A tyrosine sitting on a strand among glutamates was the most distinctive residue of this site on glycine cleavage system H protein 1 from Clostridia. The binder was a nanobody, numbered here straight along its chain rather than by an antibody scheme.

Target: MKVLEDLYYSKDHVWVKVEGDKAYIGITDYAQDSLGDAEYIELPEVGTEFTAGDVLGVIESAKAASDVYIPVDGEVIEVNNAVAEDPSLVNSDPYGSWLVAVRLKDKAQVEKLMKAEEYKKFLET

Starting nanobody: QVQLVESGGGLVQAGGSLRLSCAASRRTDSFNTMAWFRQAPGKEREFVAKIYISSDYTTYGDSVKGRFTISRDKGKNTVYLQMDSLKPEDTAVYYCAAAERRGSHRRPEDYDYWGQGTQVTVSS

Modelled complex:
């Protein structure tokens, strides 16, 4: 399972990439492998406000449906319509297939997430 | 207030077909998802099918995949369950359900509103 070095990770297998006060959010290689081939993705609208732990979206496969839990507070400023139109991108390129970008309300929340080494260790348990 | 009313249940021979309807009283376009569940005597409610209202994307439980079809009329607040190739094990009370919030909605606890149910009985 691939784990990139420059991301933050949640226990729910969500990655966060920080760019200033903006964060891109997607699912990890581990999550896409566990889910199977994605057939449908439900994403929020731009302007939606979230609190950490909320369901930001849903990914459906032939065998399962997975809730995507947002790990930080934020307002959605971008939605990746290319991924919604071709859900298989989360399988083939999970780290390039961000789902939403949010404006962070509290950057300190990101500091509480796991870095790559912690996440790799988490995956072994 | 939201009311869901199922209709179309009844007695049918194995191999036959039935079409269930679920009429919502109001505000169906505010729902995220509508679904059918069923409950046989002595069993827990089982997921049958769901439809995402905004996109009309559908998913099915394994036991009914390929035999049942969920659909809706976009101009009406009605969801349907077309049941083909019915088997005795499909005998159950069938419930319509709706959820307002985003989520995978795989369990009965994830749904906000429920109909009273309609009996489907499939004889050998």
């Amino acid at each position: 399972m691939k784990v990139l070095e420059d991301l933050y990770y949640s226990k729910d297998h969500v990655w966060v990439k920080v760019e200033g006060d903006k964060a891109y959010i997607g699912i990890t290689d581990y999550a896409q492998d566990s889910l199977g081939d994605a057939e449908y993705i439900e994403l929020p609208e731009v302007g939606t406000e979230f609190t950490a732990g909320d369901v930001l979206g849903v990914i459906e496969s032939a065998k399962a449906a997975s809730d995507v839990y947002i790990p930080v507070d934020g307002e959605v400023i971008e939605v990746n319509n290319a991924v919604a139109e071709d859900p298989s991108l989360v399988n083939s390129d999970p780290y390039g297939s961000w789902l939403v970008a949010v404006r962070l309300k509290d950057k300190a929340q990101v500091e509480k997430l796991m870095k790559a080494e912690e996440y790799k260790k988490f995956l072994e348990t | 207030q939201v009311q869901l009313v199922e209709s179309g249940g009844g007695l049918v021979q194995a191999g036959g077909s039935l079409r269930l309807s679920c009429a919502a009283s109001r505000r169906t376009d505010s729902f995220n998802t509508m679904a059918w569940f069923r409950q046989a005597p002595g069993k827990e409610r089982e997921f049958v099918a769901k439809i995402y209202i905004s996109s009309d994307y559908t998913t099915y439980g394994d036991s009914v995949k390929g035999r049942f079809t969920i659909s809706r009329d976009k101009g009406k607040n009605t969801v349907y369950l077309q049941m083909d190739s019915l088997k005795p094990e499909d005998t159950a009370v069938y419930y319509c359900a709706a959820a307002e919030r985003r989520g995978s909605h795989r369990r009965p606890e994830d749904y906000d509103y429920w109909g009273q149910g309609t009996q489907v009985t499939v004889s050998s």

Every gain, loss and tie below was a computational estimate, as was every structure, and nothing was measured. All swaps were in the binder, and each step started from the best design so far.

The first step was Arg102Met/Arg107Leu, in CDR3. Arg102 had rested against the target's Pro44, Val55, Leu56 and Gly57, while Arg107 had no lasting contact. The pair was a predicted improvement on the starting design and was kept. Met102 lay along target Glu42, Leu43, Pro44, Leu56 and Gly57, Leu107 stayed clear, and binder Ser54 gained a hydrogen bond to Glu42. Methionine plausibly suited this largely nonpolar patch, though neither swap was tested alone.

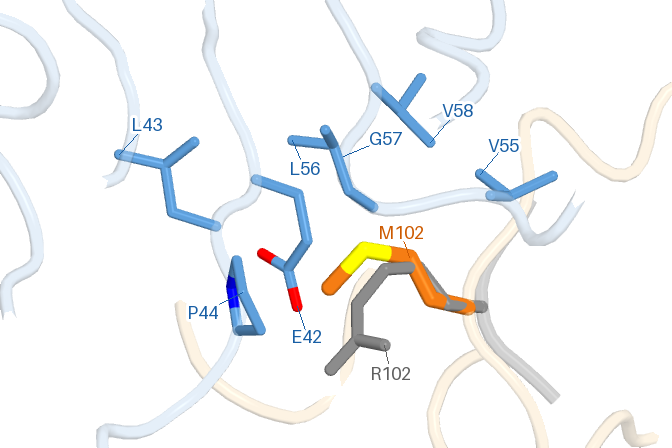
Arg102Met beside target Glu42 to Pro44 and Val55 to Val58, with the old side chain gray, the new one orange and the target's residues blue. These views use one predicted model apiece and draw its polar contacts as dashes; the discussion ignores those that don't recur across predictions.

Next came Asn32Lys/Tyr52Trp. Asn32, in CDR1, had hydrogen-bonded to target Glu42, and Tyr52, in CDR2, had touched target Tyr40, Glu42 and Glu60, with a hydrogen bond to the last. This variant roughly kept its predicted affinity and was not adopted. Lys32 found no steady partner, while Trp52 touched Tyr40, Glu42 and Val58 and still bonded to Glu60. Binder Met102 lost Pro44, and binder Ser104 lost a hydrogen bond to target Asp67. Tryptophan, another aromatic donor, could apparently cover much of tyrosine's job.

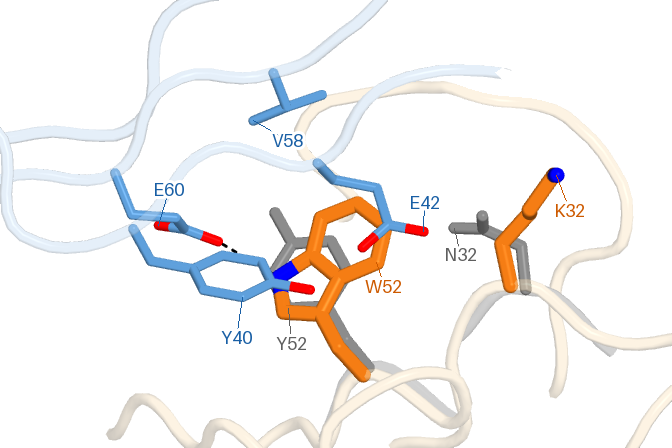
Tyr52Trp and Asn32Lys with target Tyr40, Glu42, Val58 and Glu60.

Ser55Gly removed a CDR2 side chain that had leaned on target Tyr40 and hydrogen-bonded to it. With the best design so far as the baseline, it sharply lowered predicted affinity. No reliable bound arrangement emerged. In this version of the loop, the serine may have been needed for its contact or for restraining the backbone.

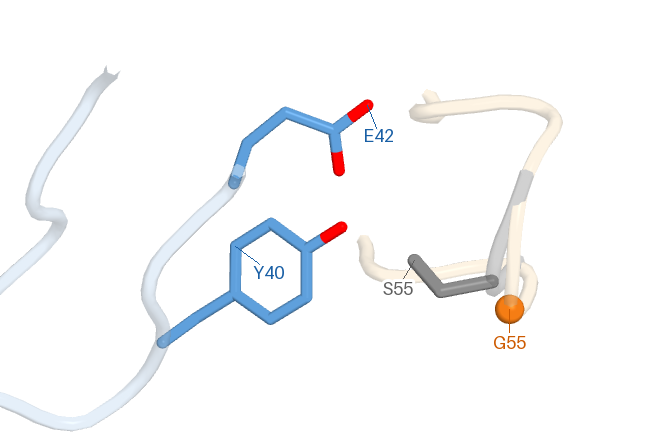
Ser55Gly laid onto the earlier design's pose, near target Tyr40 and Glu42.

Tyr52Phe/Ser54Leu took away two CDR2 hydroxyls, from residues bonded to target Glu60 and Glu42 respectively. With these swaps built in, the target was expected to find the binder a far looser partner. Phe52 still touched Tyr40 and Glu60 but made no hydrogen bond, Leu54 had no regular contact, and binder Tyr57 lost its bond to target Glu39. Stripping donors from an interface full of carboxylates was the likely cost.

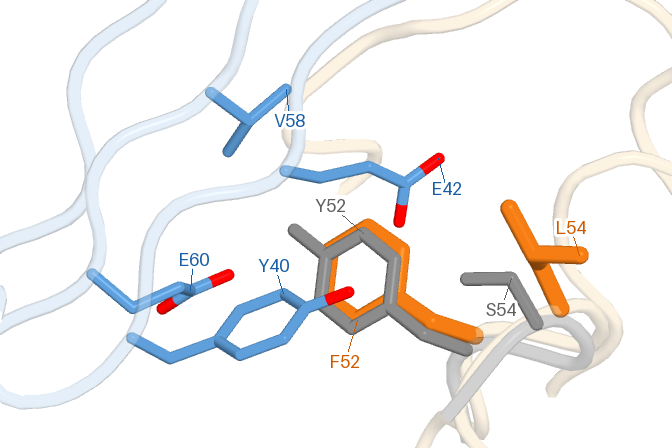
Tyr52Phe and Ser54Leu with target Tyr40, Glu42, Val58 and Glu60.

Ser54Asn then changed only the residue bonded to target Glu42. Against the target, it made for an essentially unchanged binder in the prediction, and serine stayed. Asn54 preserved the bond, although binder Tyr52 lost touch with Glu42. One small polar donor seemed able to replace another.

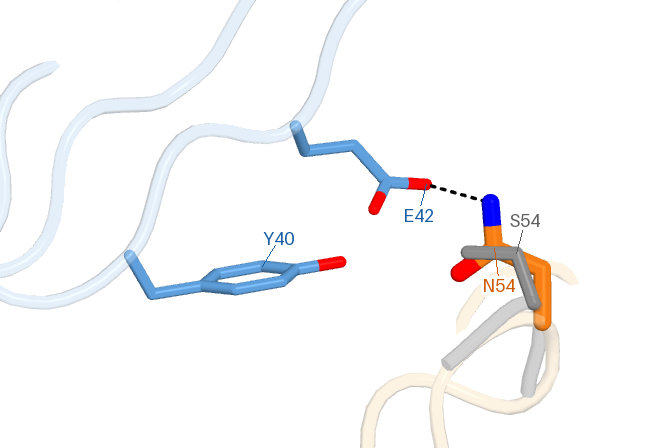
Ser54Asn next to target Tyr40 and Glu42.

Tyr52Ile/Tyr57Asp replaced both CDR2 tyrosines. Each had contacted target Tyr40 and Glu60, with Tyr52 also touching Glu42 and bonding to Glu60, and Tyr57 bonding to Glu39. The result was a large predicted regression, with no trustworthy model of the complex. Losing both rings while bringing an acid toward the glutamates probably explained it.

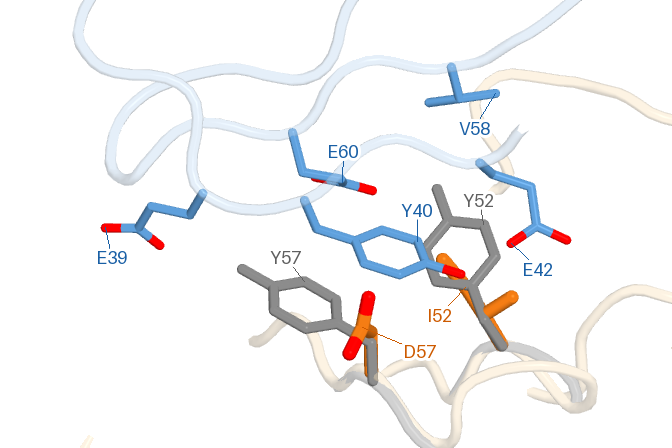
Tyr52Ile and Tyr57Asp laid onto the earlier pose, with target Glu39, Tyr40, Glu42, Val58 and Glu60.

Tyr52Val changed just the ring that spanned target Tyr40, Glu42 and Glu60. The variant lost predicted affinity. Val52 only grazed Tyr40 and Glu42, and the hydrogen bonds from binder Ser54 to Glu42 and binder Tyr57 to Glu39 disappeared too. This suggested that a large side chain here also helped seat its neighbours.

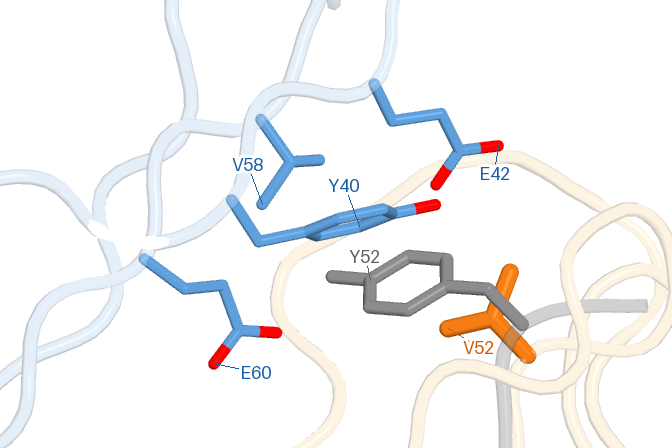
Tyr52Val with target Tyr40, Glu42, Val58 and Glu60.

Asn32Phe/Tyr52Asn/Ser55Glu altered three hydrogen-bonding residues, whose target partners had been Glu42, Glu60 and Tyr40 respectively. Relative to the best design so far, it cut computed affinity steeply. The binder could not be placed with confidence. The missing ring and the added negative charge were both plausible causes, but their effects could not be separated.

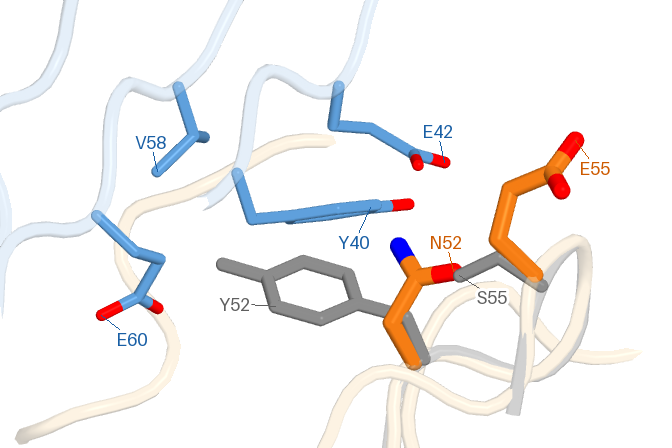
Tyr52Asn and Ser55Glu laid onto the earlier pose, with target Tyr40, Glu42, Val58 and Glu60.

Tyr52Asn/Ser54Asn put amides in place of the ring bonded to target Glu60 and the serine bonded to target Glu42. The target was predicted to find this a much looser partner, and no dependable pose was found. Since Ser54Asn alone had been neutral, suspicion fell on position 52, where asparagine offered a donor without tyrosine's reach or flat surface.

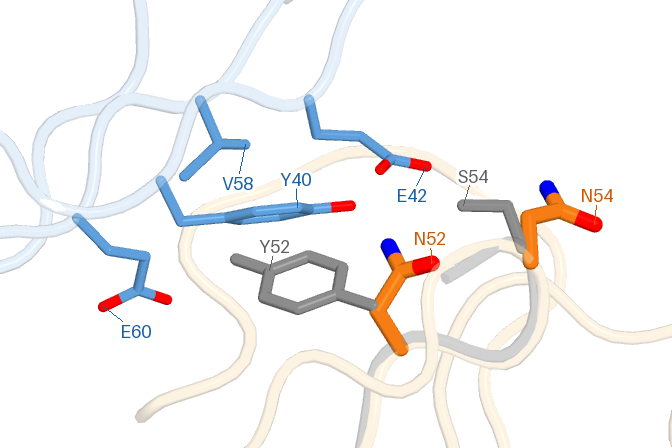
Tyr52Asn and Ser54Asn laid onto the earlier pose, with target Tyr40, Glu42, Val58 and Glu60.

Asn32Lys came up on its own, again replacing the CDR1 residue bonded to target Glu42. It made for a better binder in the prediction and was carried forward. Lys32 held no steady contact, so the contacts did not explain the gain, though general attraction to an acidic surface was possible. In hindsight, Trp52 may have cancelled this benefit earlier.

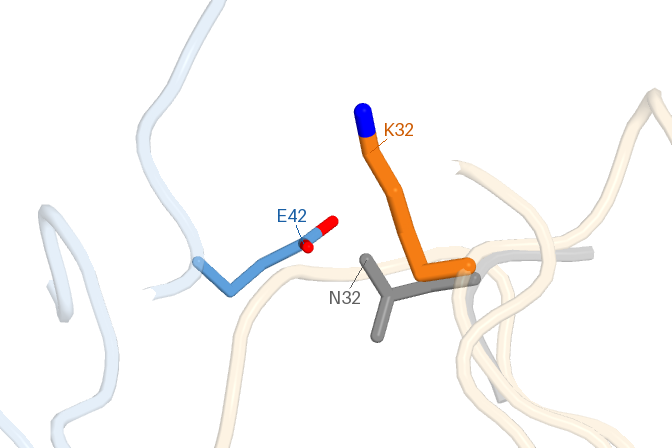
Asn32Lys near target Glu42.

Met102Arg/Arg106Pro followed in CDR3. Met102 by then covered target Glu42 to Pro44 and Val55 to Val58, while Arg106 just brushed target Ala65. The computed result was no real change, and the pair was dropped. Arg102 touched only Pro44, Val55, Leu56 and Gly57, Pro106 had no persistent contact, and binder Tyr52 lost Glu42. Arginine's long aliphatic stem could apparently serve on this patch too, which cautioned against crediting the first gain to methionine alone.

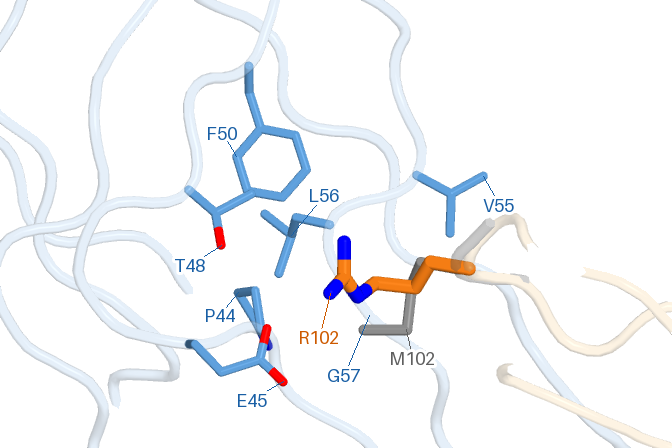
Met102Arg with target Pro44, Glu45, Thr48, Phe50, Val55, Leu56 and Gly57.

Ser54Asn/Tyr57Phe/Gly103Ala involved both CDR2 and CDR3. Ser54 was now bonded to target Tyr40 and Glu42, Tyr57 touched target Tyr40 and Glu60 and bonded to Glu39, and Gly103 skimmed target Val55, Val58 and Asp67. The variant lost a great deal of predicted affinity. The binder shifted, Asn54 merely brushed Glu42, Ala103 brushed only Val58, and binder Met102 left target Pro44. Phe57 kept the ring contacts without the Glu39 bond. That missing hydroxyl, or crowding from the new methyl at 103, could have been responsible.

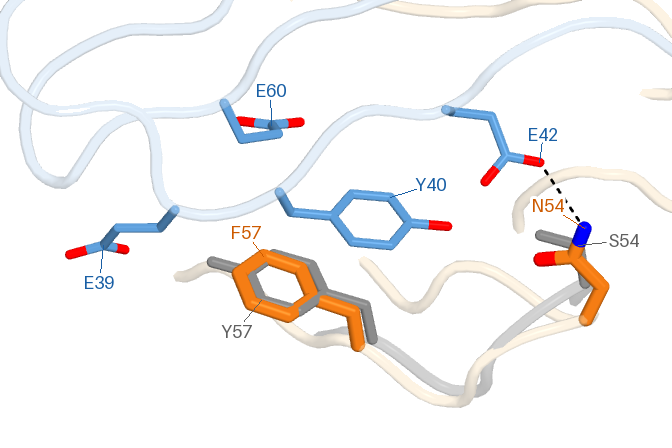
Tyr57Phe and Ser54Asn with target Glu39, Tyr40, Glu42 and Glu60.

Ser54Asn/Ser55Gly/Thr59Val lay entirely in CDR2. Both serines had bonded to target Tyr40, Ser54 also to Glu42, and Thr59 had lightly touched target Glu60. Against the best design so far, the trio raised predicted affinity, and all three were kept. Gly55 bonded to Tyr40 through its backbone, Asn54 only skimmed Tyr40 and Glu42, and Val59 still grazed Glu60. Binder Tyr57 gained packing against target Glu39, and binder Arg106 formed a salt bridge with Glu60.

Ser55Gly alone had fared very badly in the prediction, so its effect evidently depended on context. Asparagine followed by glycine often favors a tight turn, which may have reshaped the loop, but Val59 and Lys32 were also new since that attempt.

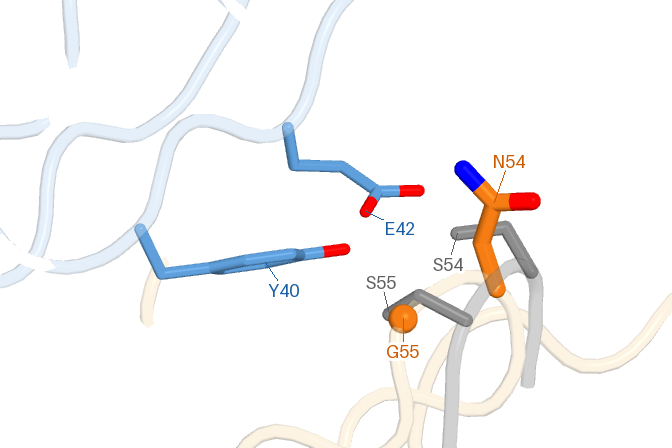
Ser54Asn and Ser55Gly with target Tyr40 and Glu42.

Gly103Phe/Ser104Asn/Arg106Ile reworked CDR3. Gly103 had sat lightly against target Val55, Val58 and Asp67, Ser104 had bonded to Asp67 through both backbone and side chain, and Arg106 had paired with target Glu60. The target was expected to find this a far looser partner, and no convincing complex was obtained. Bulk in a tight spot, a disturbed Asp67 contact and the lost salt bridge could each have contributed.

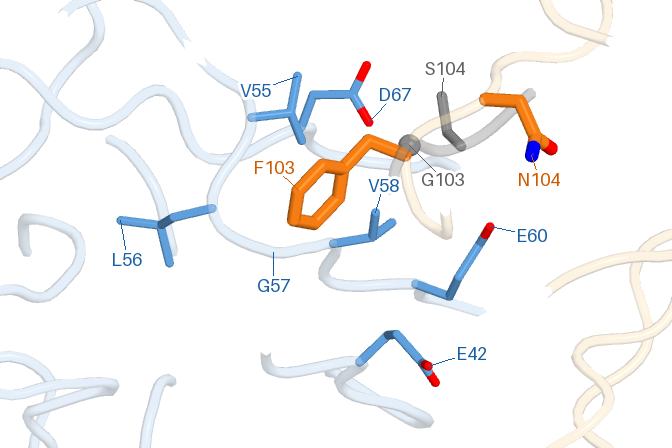
Gly103Phe and Ser104Asn laid onto the earlier pose, with target Glu42, Val55 to Val58, Glu60 and Asp67.

Val59Thr/Met102Leu changed the residue grazing target Glu60 and the one spread across target Glu42 to Pro44 and Val55 to Val58. It made for a much worse binder in the prediction, with no reliable placement. Branched leucine may have fitted poorly where unbranched methionine and arginine had lain, or the altered CDR2 may have needed Val59.

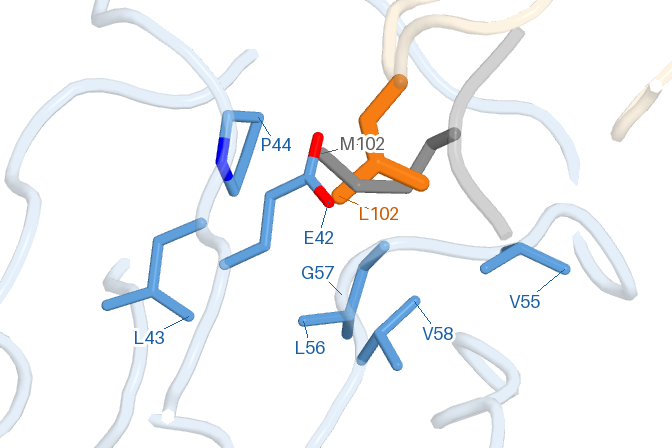
Met102Leu with target Glu42 to Pro44 and Val55 to Val58.

Tyr52Asn/Gly55Met/Ser104Lys replaced residues hydrogen-bonded to target Glu60, Tyr40 and Asp67 respectively. This was a large computed regression, and the binding mode was left unresolved. Asn52 had already appeared in variants that fared as badly, so little could be concluded about the other two swaps, though both put long side chains where small residues had fitted.

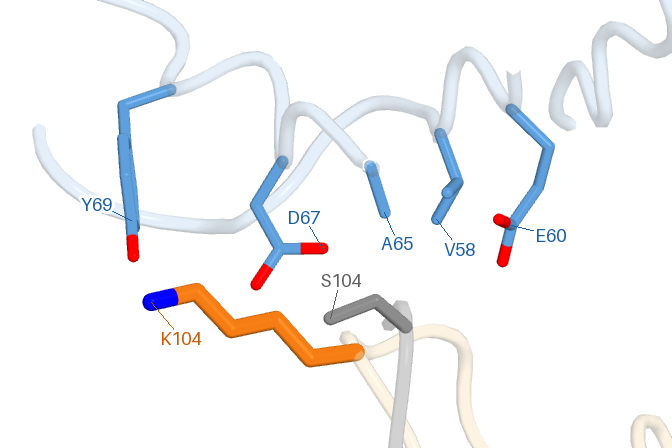
Ser104Lys laid onto the earlier pose, with target Val58, Glu60, Ala65, Asp67 and Tyr69.

Lys50Arg changed the CDR2 residue that formed a salt bridge with target Glu60. The variant lost much of its predicted affinity and gave no credible pose. Since the charge was preserved, the likely problem was fitting the broader guanidinium group near a glutamate already surrounded by binder Tyr52, Tyr57 and Arg106.

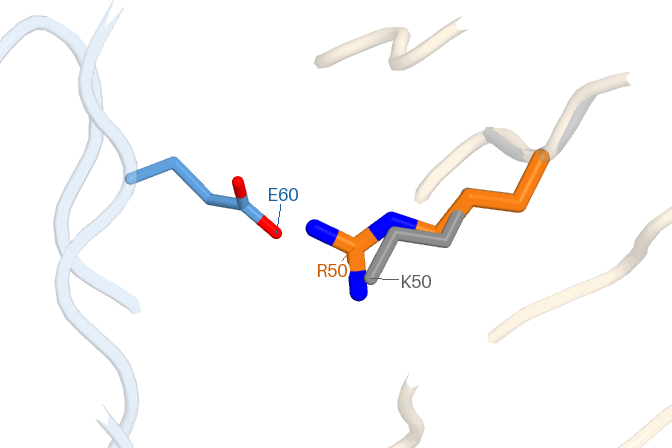
Lys50Arg laid onto the earlier pose, beside target Glu60.

Tyr52Lys/Asn54Ile/Tyr57Glu replaced the two tyrosines covering target Glu39, Tyr40, Glu42 and Glu60, plus the asparagine skimming Tyr40 and Glu42. Compared with the best design so far, it drastically lowered predicted affinity, and the binder could not be docked with confidence. A lysine apparently could not make up for losing both rings and adding an acid near the glutamates.

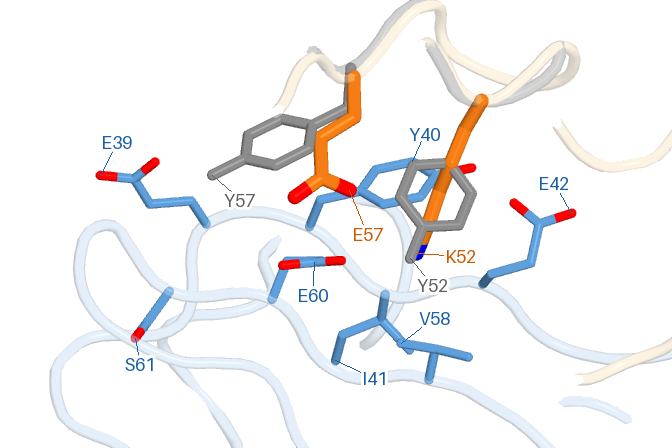
Tyr57Glu and Tyr52Lys laid onto the earlier pose, with target Glu39 to Glu42, Val58, Glu60 and Ser61.

The best design overall carried Asn32Lys/Ser54Asn/Ser55Gly/Thr59Val/Arg102Met/Arg107Leu. It was predicted to bind far better than the starting nanobody, and its interface was modelled with confidence.

Final nanobody: QVQLVESGGGLVQAGGSLRLSCAASRRTDSFKTMAWFRQAPGKEREFVAKIYINGDYTVYGDSVKGRFTISRDKGKNTVYLQMDSLKPEDTAVYYCAAAERMGSHRLPEDYDYWGQGTQVTVSS

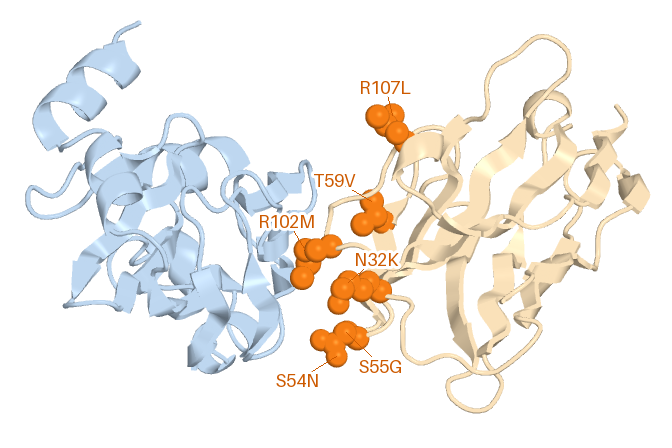
The whole final complex, with the target pale blue, the binder pale orange and the side chains that differ from the start as orange spheres.

Taken together, the predictions favored aromatic hydrogen-bond donors at binder positions 52 and 57, lying against target Tyr40 and bonding to Glu60 and Glu39. Tyrosine served at both, and tryptophan seemed tolerable at 52. Target Glu60 was best met by Lys50, joined in the final design by Arg106. In CDR3, the favored arrangement was a long, unbranched side chain at 102 across the patch around target Pro44 and Leu56, glycine at 103, and serine at 104 to hold target Asp67. Lysine was preferred to asparagine at 32, and Gly55 was favored only in a design that also had Asn54 and Val59.

The clearest things to avoid, by these predictions, were a nonaromatic residue at 52, arginine at 50 and Ser55Gly on its own. Acids at 55 or 57, loss of the Tyr57 hydroxyl, nonpolar residues at 54, leucine at 102 and extra bulk at 103 or 104 also looked unfavorable, though those were only ever tested alongside other swaps.